Redesigning a three-helix minibinder against an archaeal winged helix-turn-helix domain

The target is an ArnR1-like winged helix-turn-helix domain-containing protein from Archaea, and the sequence used here may be only one domain of it. Proteins with this fold often bind DNA. The site combines a long stretch of helix, running from K67 to L81, with residues nearer the start of the chain, such as K8, L9 and Y12, and with N49 and L51. It has greasy and aromatic surface in F71, L78, L81 and L82, and charged residues around it, including K67, E70 and K74.

The binder is a 94-residue minibinder whose second and third helices face the target. Everything below, structures and outcomes alike, was computed; nothing was measured, so a design that scores above another is only predicted to bind better. Each mutant was built on the best design so far, called the parent, and replaced it only if it scored higher.

Target sequence: MTRDRRSKLDLYADILEAIKEKSRKTHIVYKANLNFKRCEDYLQELKDNGLIKVKAHSPLQWDVTEKGKEFLEKYDQLRDLLPR
Starting binder sequence: SEELVEEARLQIAALREAGRDLERLRAFLDIVEEFLNDVEDSPELVKVLIREFIRILRRIIRQLEASGDDSPEARRVIRELRRAIRRLERRLAQ

The two are predicted to dock like this:
């Protein structure tokens, strides 16, 4: 995959992986290579689609839901088939 | 003749590679269907996935056309890719 412009699917997967590593927004921004505003927008989208949930509020932390884990599993399966 | 044996080996290798490509395509499309079914209660996520899947399939078609492979098997793979794109486009319109 080119890194110049990620698809929304790739961005979702990158954010989900970053949350699994550490749940705070500043870590997610660094690992997903986003600015703060775009990260907030994507986190809201992922939450609205049920892929993540709020883990804690002080400080704000995120967790990947079971639906989000299944999403990432399917993403990885598809990625494994695409190198052709 | 030794030349005829070698030519047969090359043809057998090409047929096996084409078979693997079609098998991988079918496995890919099966997982796409499962993925869409898993998220069907999230209409906006379904649309995101369908648009991305169409983009991926079109990219594969472009790569196959650019490779210069004009074999019957390559043409079959392209036809199956185009059919899958049409199915996804119809689902996106719903």

The first mutant carried E44→R, at the start of the binder's helix 3. In the parent, E44 made only marginal contact with the target's N49. The mutant scored below the parent, which was kept. R44 still only grazed the target, at D48 and N49, while the binder's E52 gained an H-bond to the backbone of K8. These contacts don't explain the drop.

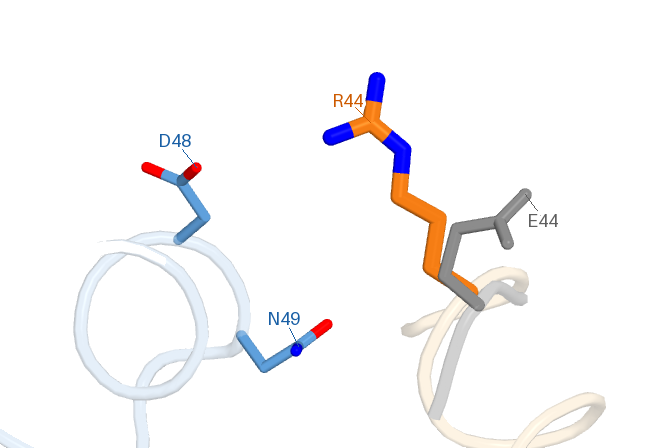
Close-up of E44→R, with the old side chain in gray, the new one in orange and target residues D48 and N49 in blue. Only one of the repeated predictions is pictured each time, with dashes for its possible hydrogen bonds; the text goes by what most predictions agree on, which may be fewer bonds.

The next mutant paired L45→F with F53→M, both on helix 3. L45 nestled among the target's Y12, N49, L51 and F71, while F53 lay against L78. The pair scored far below the parent, which stayed in place. The modelled pose was too uncertain to read new contacts from. A bulky ring may not fit where L45 had four neighbors, but the two edits can't be separated.

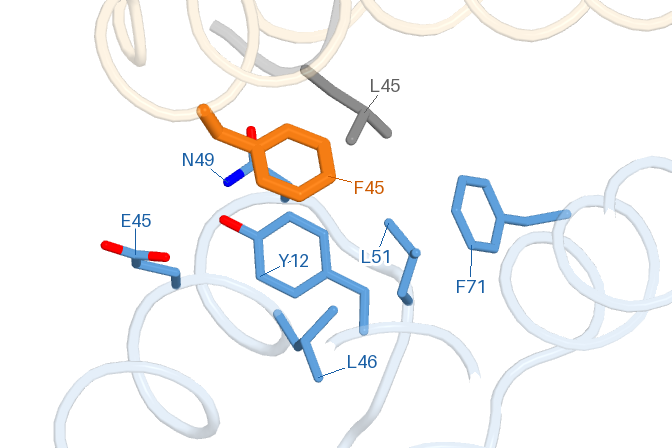
Close-up of L45→F, with target residues including Y12, N49, L51 and F71.

I31→S and L49→I came together in another mutant. I31, on helix 2, rested against the target's Q77 and L78; L49, on helix 3, met F71. This mutant also landed far below the parent and was dropped, again without a pose worth trusting. Serine is small and polar, so it probably offered L78 much less greasy contact than isoleucine, though L49→I may have contributed.

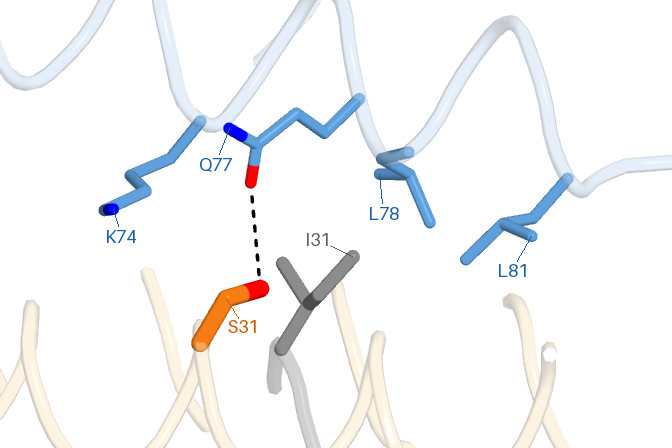
Close-up of I31→S, with target residues K74, Q77, L78 and L81.

E34→N and R55→N were tried next. E34, on helix 2, sat at the edge of contact with the target's K74, and R55, on helix 3, was similarly marginal beside S7. The mutant scored below the parent, so neither edit was kept. N34 remained near K74, while N55 had no lasting contact. Asparagine has no charge to offer a lysine, which may be part of the cost, but the loss at R55 is tangled up with it.

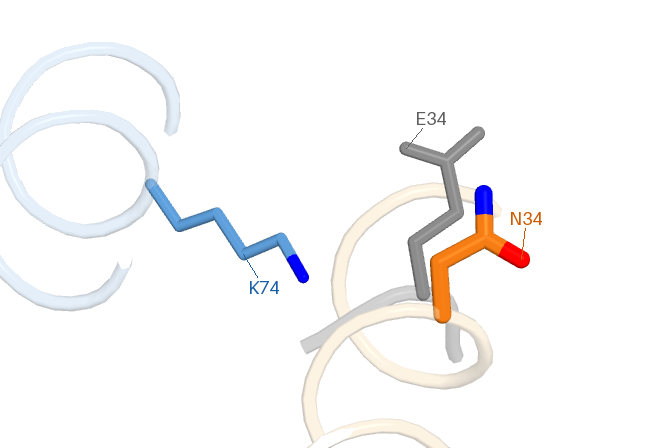
Close-up of E34→N beside target residue K74.

R59→F changed a helix 3 residue that had no lasting contact with the target in the parent. The mutant scored level with the parent, which was retained. F59 found no lasting contact either, which fits the flat result.

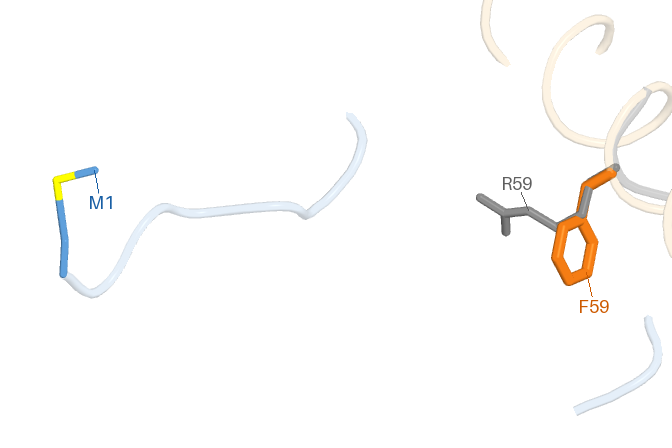
Close-up of R59→F, with target residue M1.

Positions 45 and 53 then changed together once more, this time as L45→V and F53→N. As before, L45 filled the space among Y12, N49, L51 and F71, and F53 touched L78. The score fell far below the parent's, and the parent stood. No reliable pose emerged. Valine is smaller than leucine and may have left that space underfilled, but polar N53 could equally have hurt.

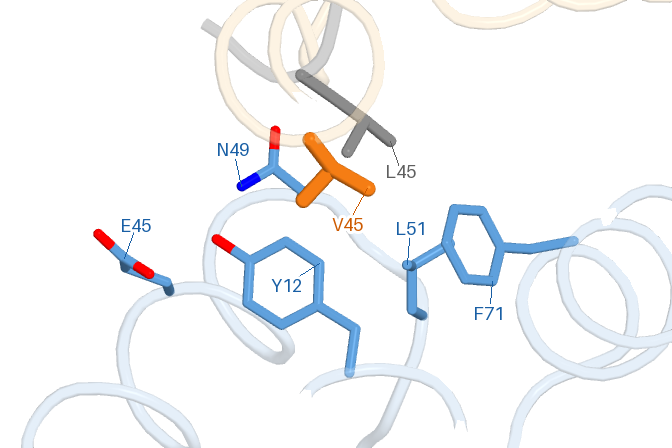
Close-up of L45→V, with target residues Y12, E45, N49, L51 and F71.

F28→M was combined with F53→Y. F28, on helix 2, covered the target's L78, L81 and L82, and F53 met L78 from helix 3. The mutant scored far below the parent and was not carried forward. Its contacts can't be read with confidence. Methionine is greasy but lacks phenylalanine's aromatic ring, and tyrosine brings a polar hydroxyl; either change could have mattered.

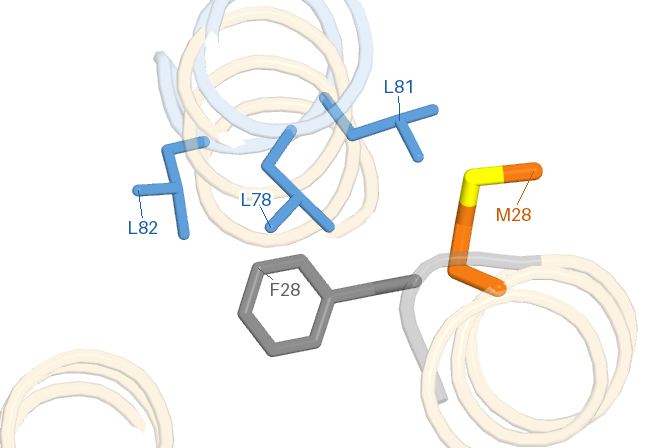
Close-up of F28→M, the mutant laid onto the earlier design's pose, with target residues L78, L81 and L82.

D38→L was a single edit on helix 2. D38 formed a salt bridge with the target's K74. The mutant scored above the parent and became the new parent. L38 now lay against K67, E70 and F71, while the binder's own E34 took up a salt bridge with K74. F35 also reached Y75, and V39 reached F71. Leucine probably suits the greasy face of F71, and with E34 nearby, K74 did not lose its charged partner.

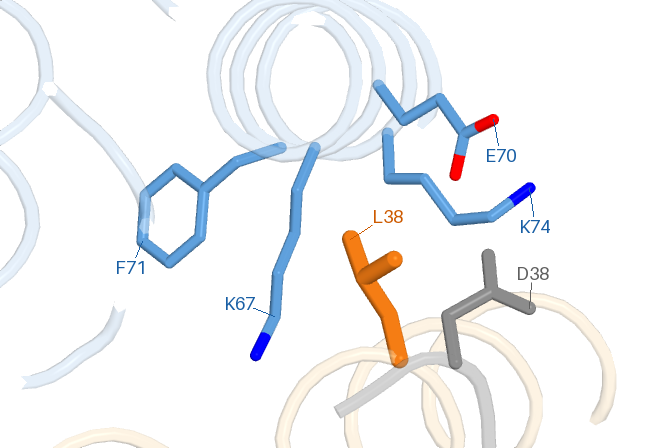
Close-up of D38→L, with target residues K67, E70, F71 and K74.

On this new parent, E34→Q was paired with V48→W. E34 now held K74 through both packing and a salt bridge, and V48, on helix 3, leaned on K8. The mutant scored below the parent and was set aside. Q34 kept an H-bond to K74, and W48 spread over K8, L9 and Y12, but V39 lost F71, S42 lost N49 and L45 lost Y12. Glutamine is neutral, so the salt bridge was gone; whether that or the large tryptophan cost more is unknown.

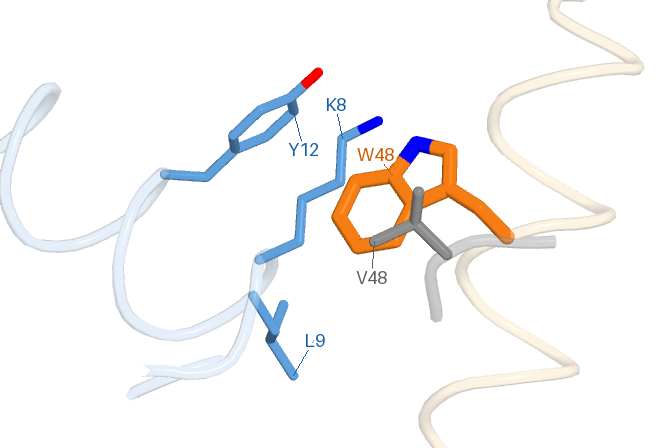
Close-up of V48→W, with target residues K8, L9 and Y12.

The following mutant joined A27→E to F35→N, both on helix 2. A27 was barely in contact with L81, whereas F35 lay across L9, F71, K74, Y75 and L78. The result was far below the parent, which remained the base, and the pose was not dependable. Polar asparagine is a poor stand-in for an aromatic ring on such a greasy patch, though a charge placed near L81 may also have hurt.

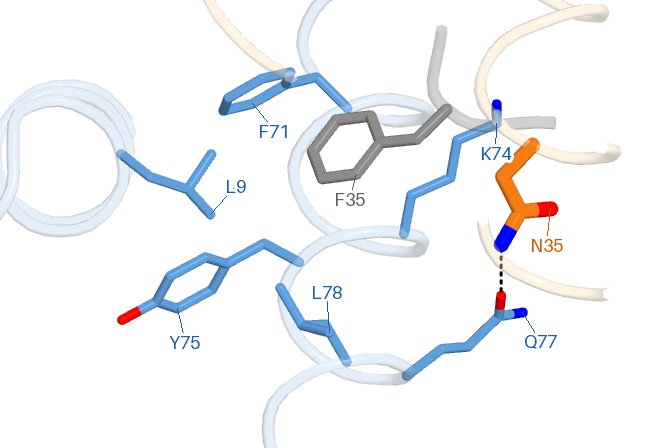
Close-up of F35→N, with target residues L9, F71, K74, Y75, Q77 and L78.

I12→V altered helix 1, where I12 had no lasting contact with the target. Parent and mutant scored about the same, so the parent was kept. V12 had no lasting contact either, and the two side chains are close in size and character.

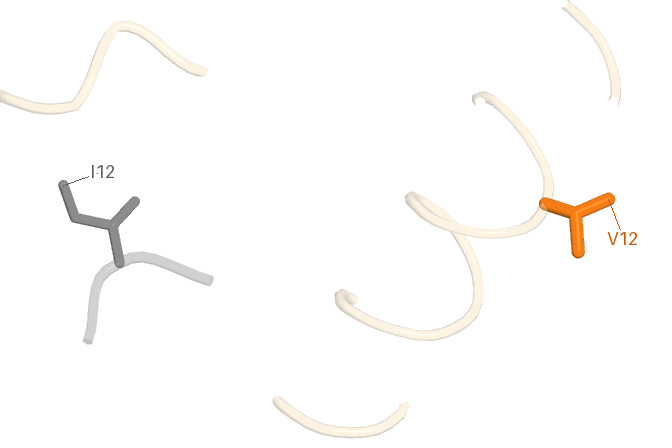
Close-up of I12→V, the old binder laid onto the new pose, with no target residue near enough to draw.

L38→W returned to the position where leucine lay against K67, E70 and F71. The mutant scored below its parent, and L38 stayed. W38 kept all three contacts and added packing on K74 and an H-bond to E70. Yet E34 lost both its packing and its salt bridge with K74, and F35 let go of Y75. The larger side chain probably gained its contacts at its neighbors' expense.

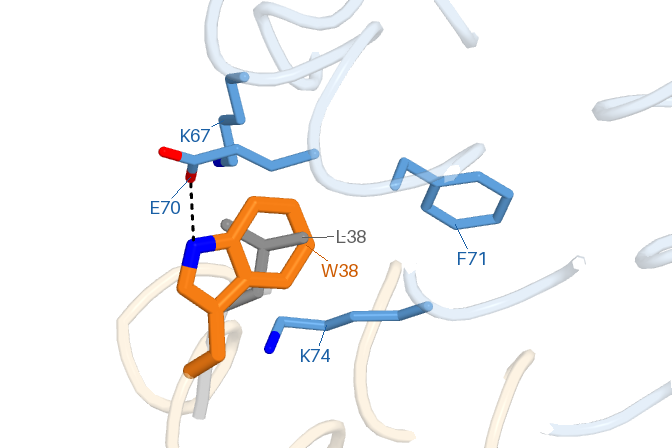
Close-up of L38→W, with target residues K67, E70, F71 and K74.

F35→W and E44→V were introduced together. F35 covered L9, F71, K74, Y75 and L78, while E44 had no lasting contact. The mutant scored above the parent and took its place. W35 kept the same five contacts, V44 came just within reach of Y12, E45 and N49, and V48 picked up Y12, though E34 lost its packing on K74. Tryptophan's broader aromatic surface may suit this patch, but this mutant alone can't divide the credit.

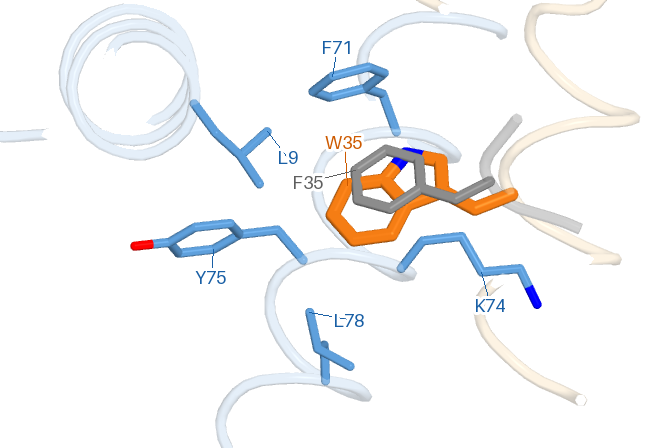
Close-up of F35→W, with target residues L9, F71, K74, Y75 and L78.

I60→F was made toward the far end of helix 3, where I60 had no lasting contact. This mutant, too, scored above the parent and was carried forward. F60 packed against L82. Elsewhere V44 settled on N49, E52 formed a salt bridge with R79 and I56 reached L78, while L49 lost L9 and F71, and F53 lost L78. A larger greasy side chain that can reach L82 is a plausible reason for the gain.

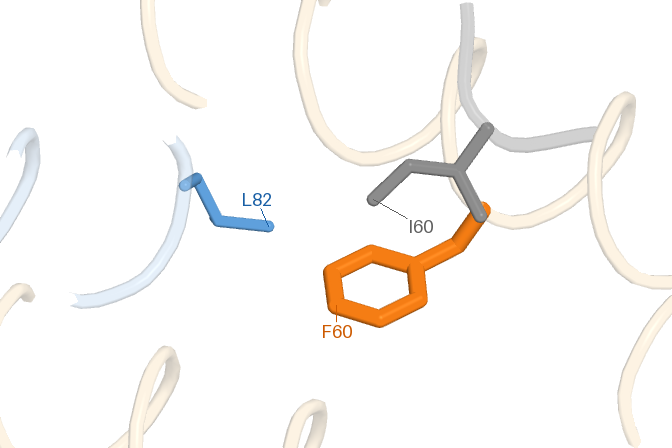
Close-up of I60→F beside target residue L82.

W35→F reversed one earlier edit while leaving V44 and F60 in place. W35 was lying across L9, F71, K74, Y75 and L78. The mutant scored far below the parent, so W35 remained. F35 held four of those residues but lost L9. L49 and F53 regained contacts with L9 and L78, but V44 lost N49, R59 lost L82, and E52 came near the like-charged D10. The smaller ring probably covers less of the patch, and here the effect belongs to position 35 alone.

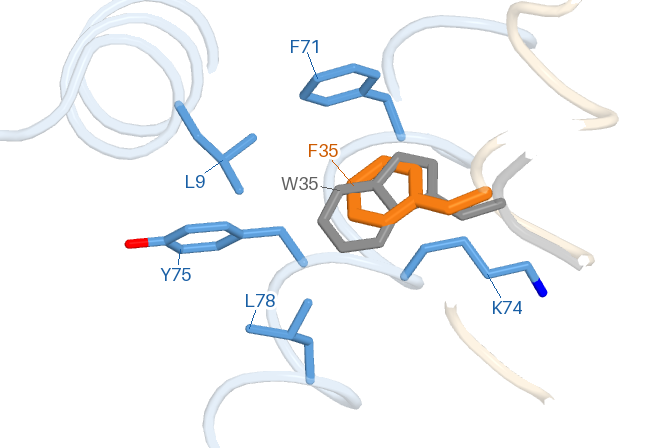
Close-up of W35→F, with target residues L9, F71, K74, Y75 and L78.

A27→S was a small change on helix 2, where A27 packed against L81. The mutant scored level with the parent, which did not change. S27 kept the L81 contact, and such a slight difference in size and polarity seems to matter little here.

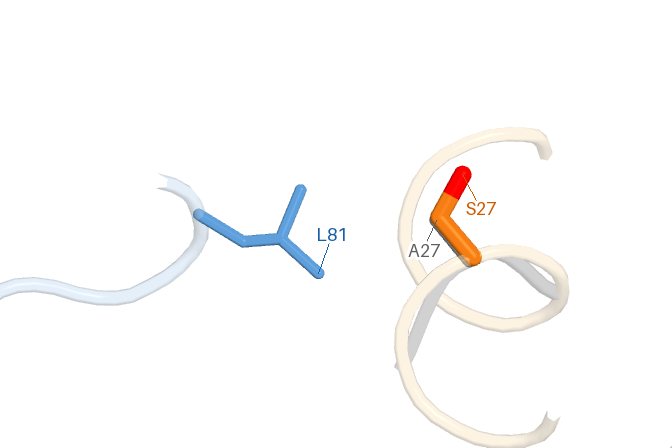
Close-up of A27→S beside target residue L81.

A27→V put a larger greasy side chain at the same spot beside L81. There was again no real difference in score, and the parent was kept. V27 still packed on L81, and R24 joined it there. The added contact brought no predicted benefit.

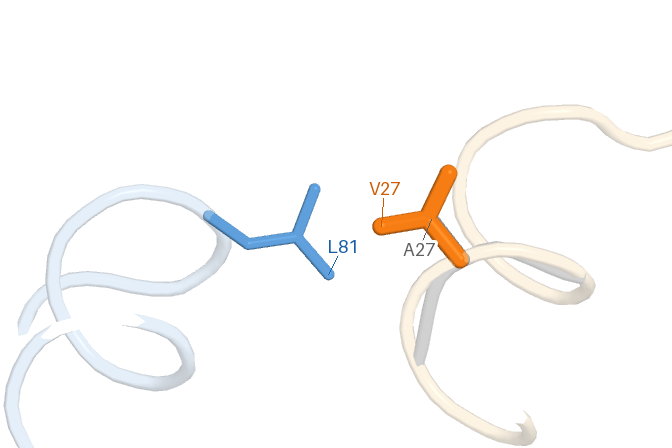
Close-up of A27→V beside target residue L81.

A27→G removed the side chain that met L81. The score held about even with the parent's, and A27 stayed. G27 barely reached L81, which suggests that this contact contributes little.

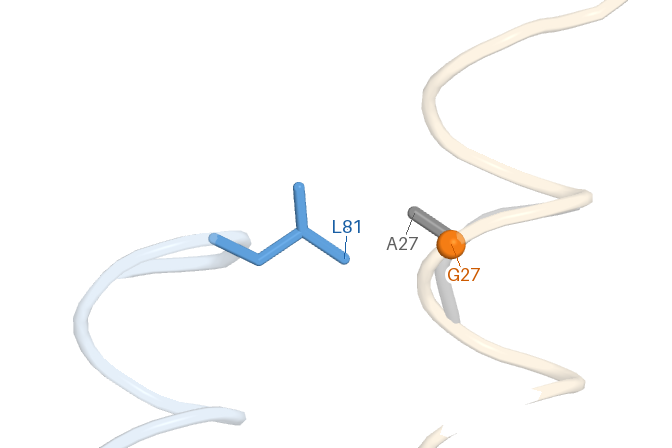
Close-up of A27→G beside target residue L81.

The best design overall was therefore the I60→F mutant, which carries D38→L, F35→W, E44→V and I60→F. It scored far above the starting design, and its modelled interface is confident.

Final binder sequence: SEELVEEARLQIAALREAGRDLERLRAFLDIVEEWLNLVEDSPVLVKVLIREFIRILRRFIRQLEASGDDSPEARRVIRELRRAIRRLERRLAQ

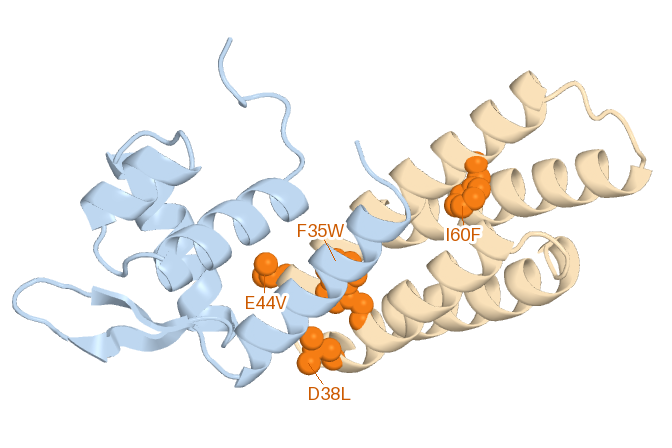
The whole final complex, with the target in pale blue, the binder in pale orange and the side chains that differ from the start as orange spheres.

What does this target want from a binder? The predictions favor a greasy, aromatic core on helix 2. Position 35 carries much of it: tryptophan over L9, F71, K74, Y75 and L78 outscored phenylalanine when tested alone in the later design. Position 38 wants a mid-sized greasy residue, since leucine beat both aspartate and tryptophan. Position 34 is best left acidic to pair with K74; both neutral replacements scored lower, though each came with a second edit.

On helix 3, phenylalanine at position 60 is favored for reaching L82. Leucine at 45 and phenylalanine at 53 look worth keeping, as does F28 on helix 2, but their replacements were only tested in pairs, so the evidence is shared. At position 44, arginine scored lower, while valine was part of a successful pair and was never tested alone.

Position 27 tolerates glycine, serine or valine, so it offers little to gain. The predictions warn against polar residues facing the greasy patch, and against bulk that pushes neighboring side chains off their contacts.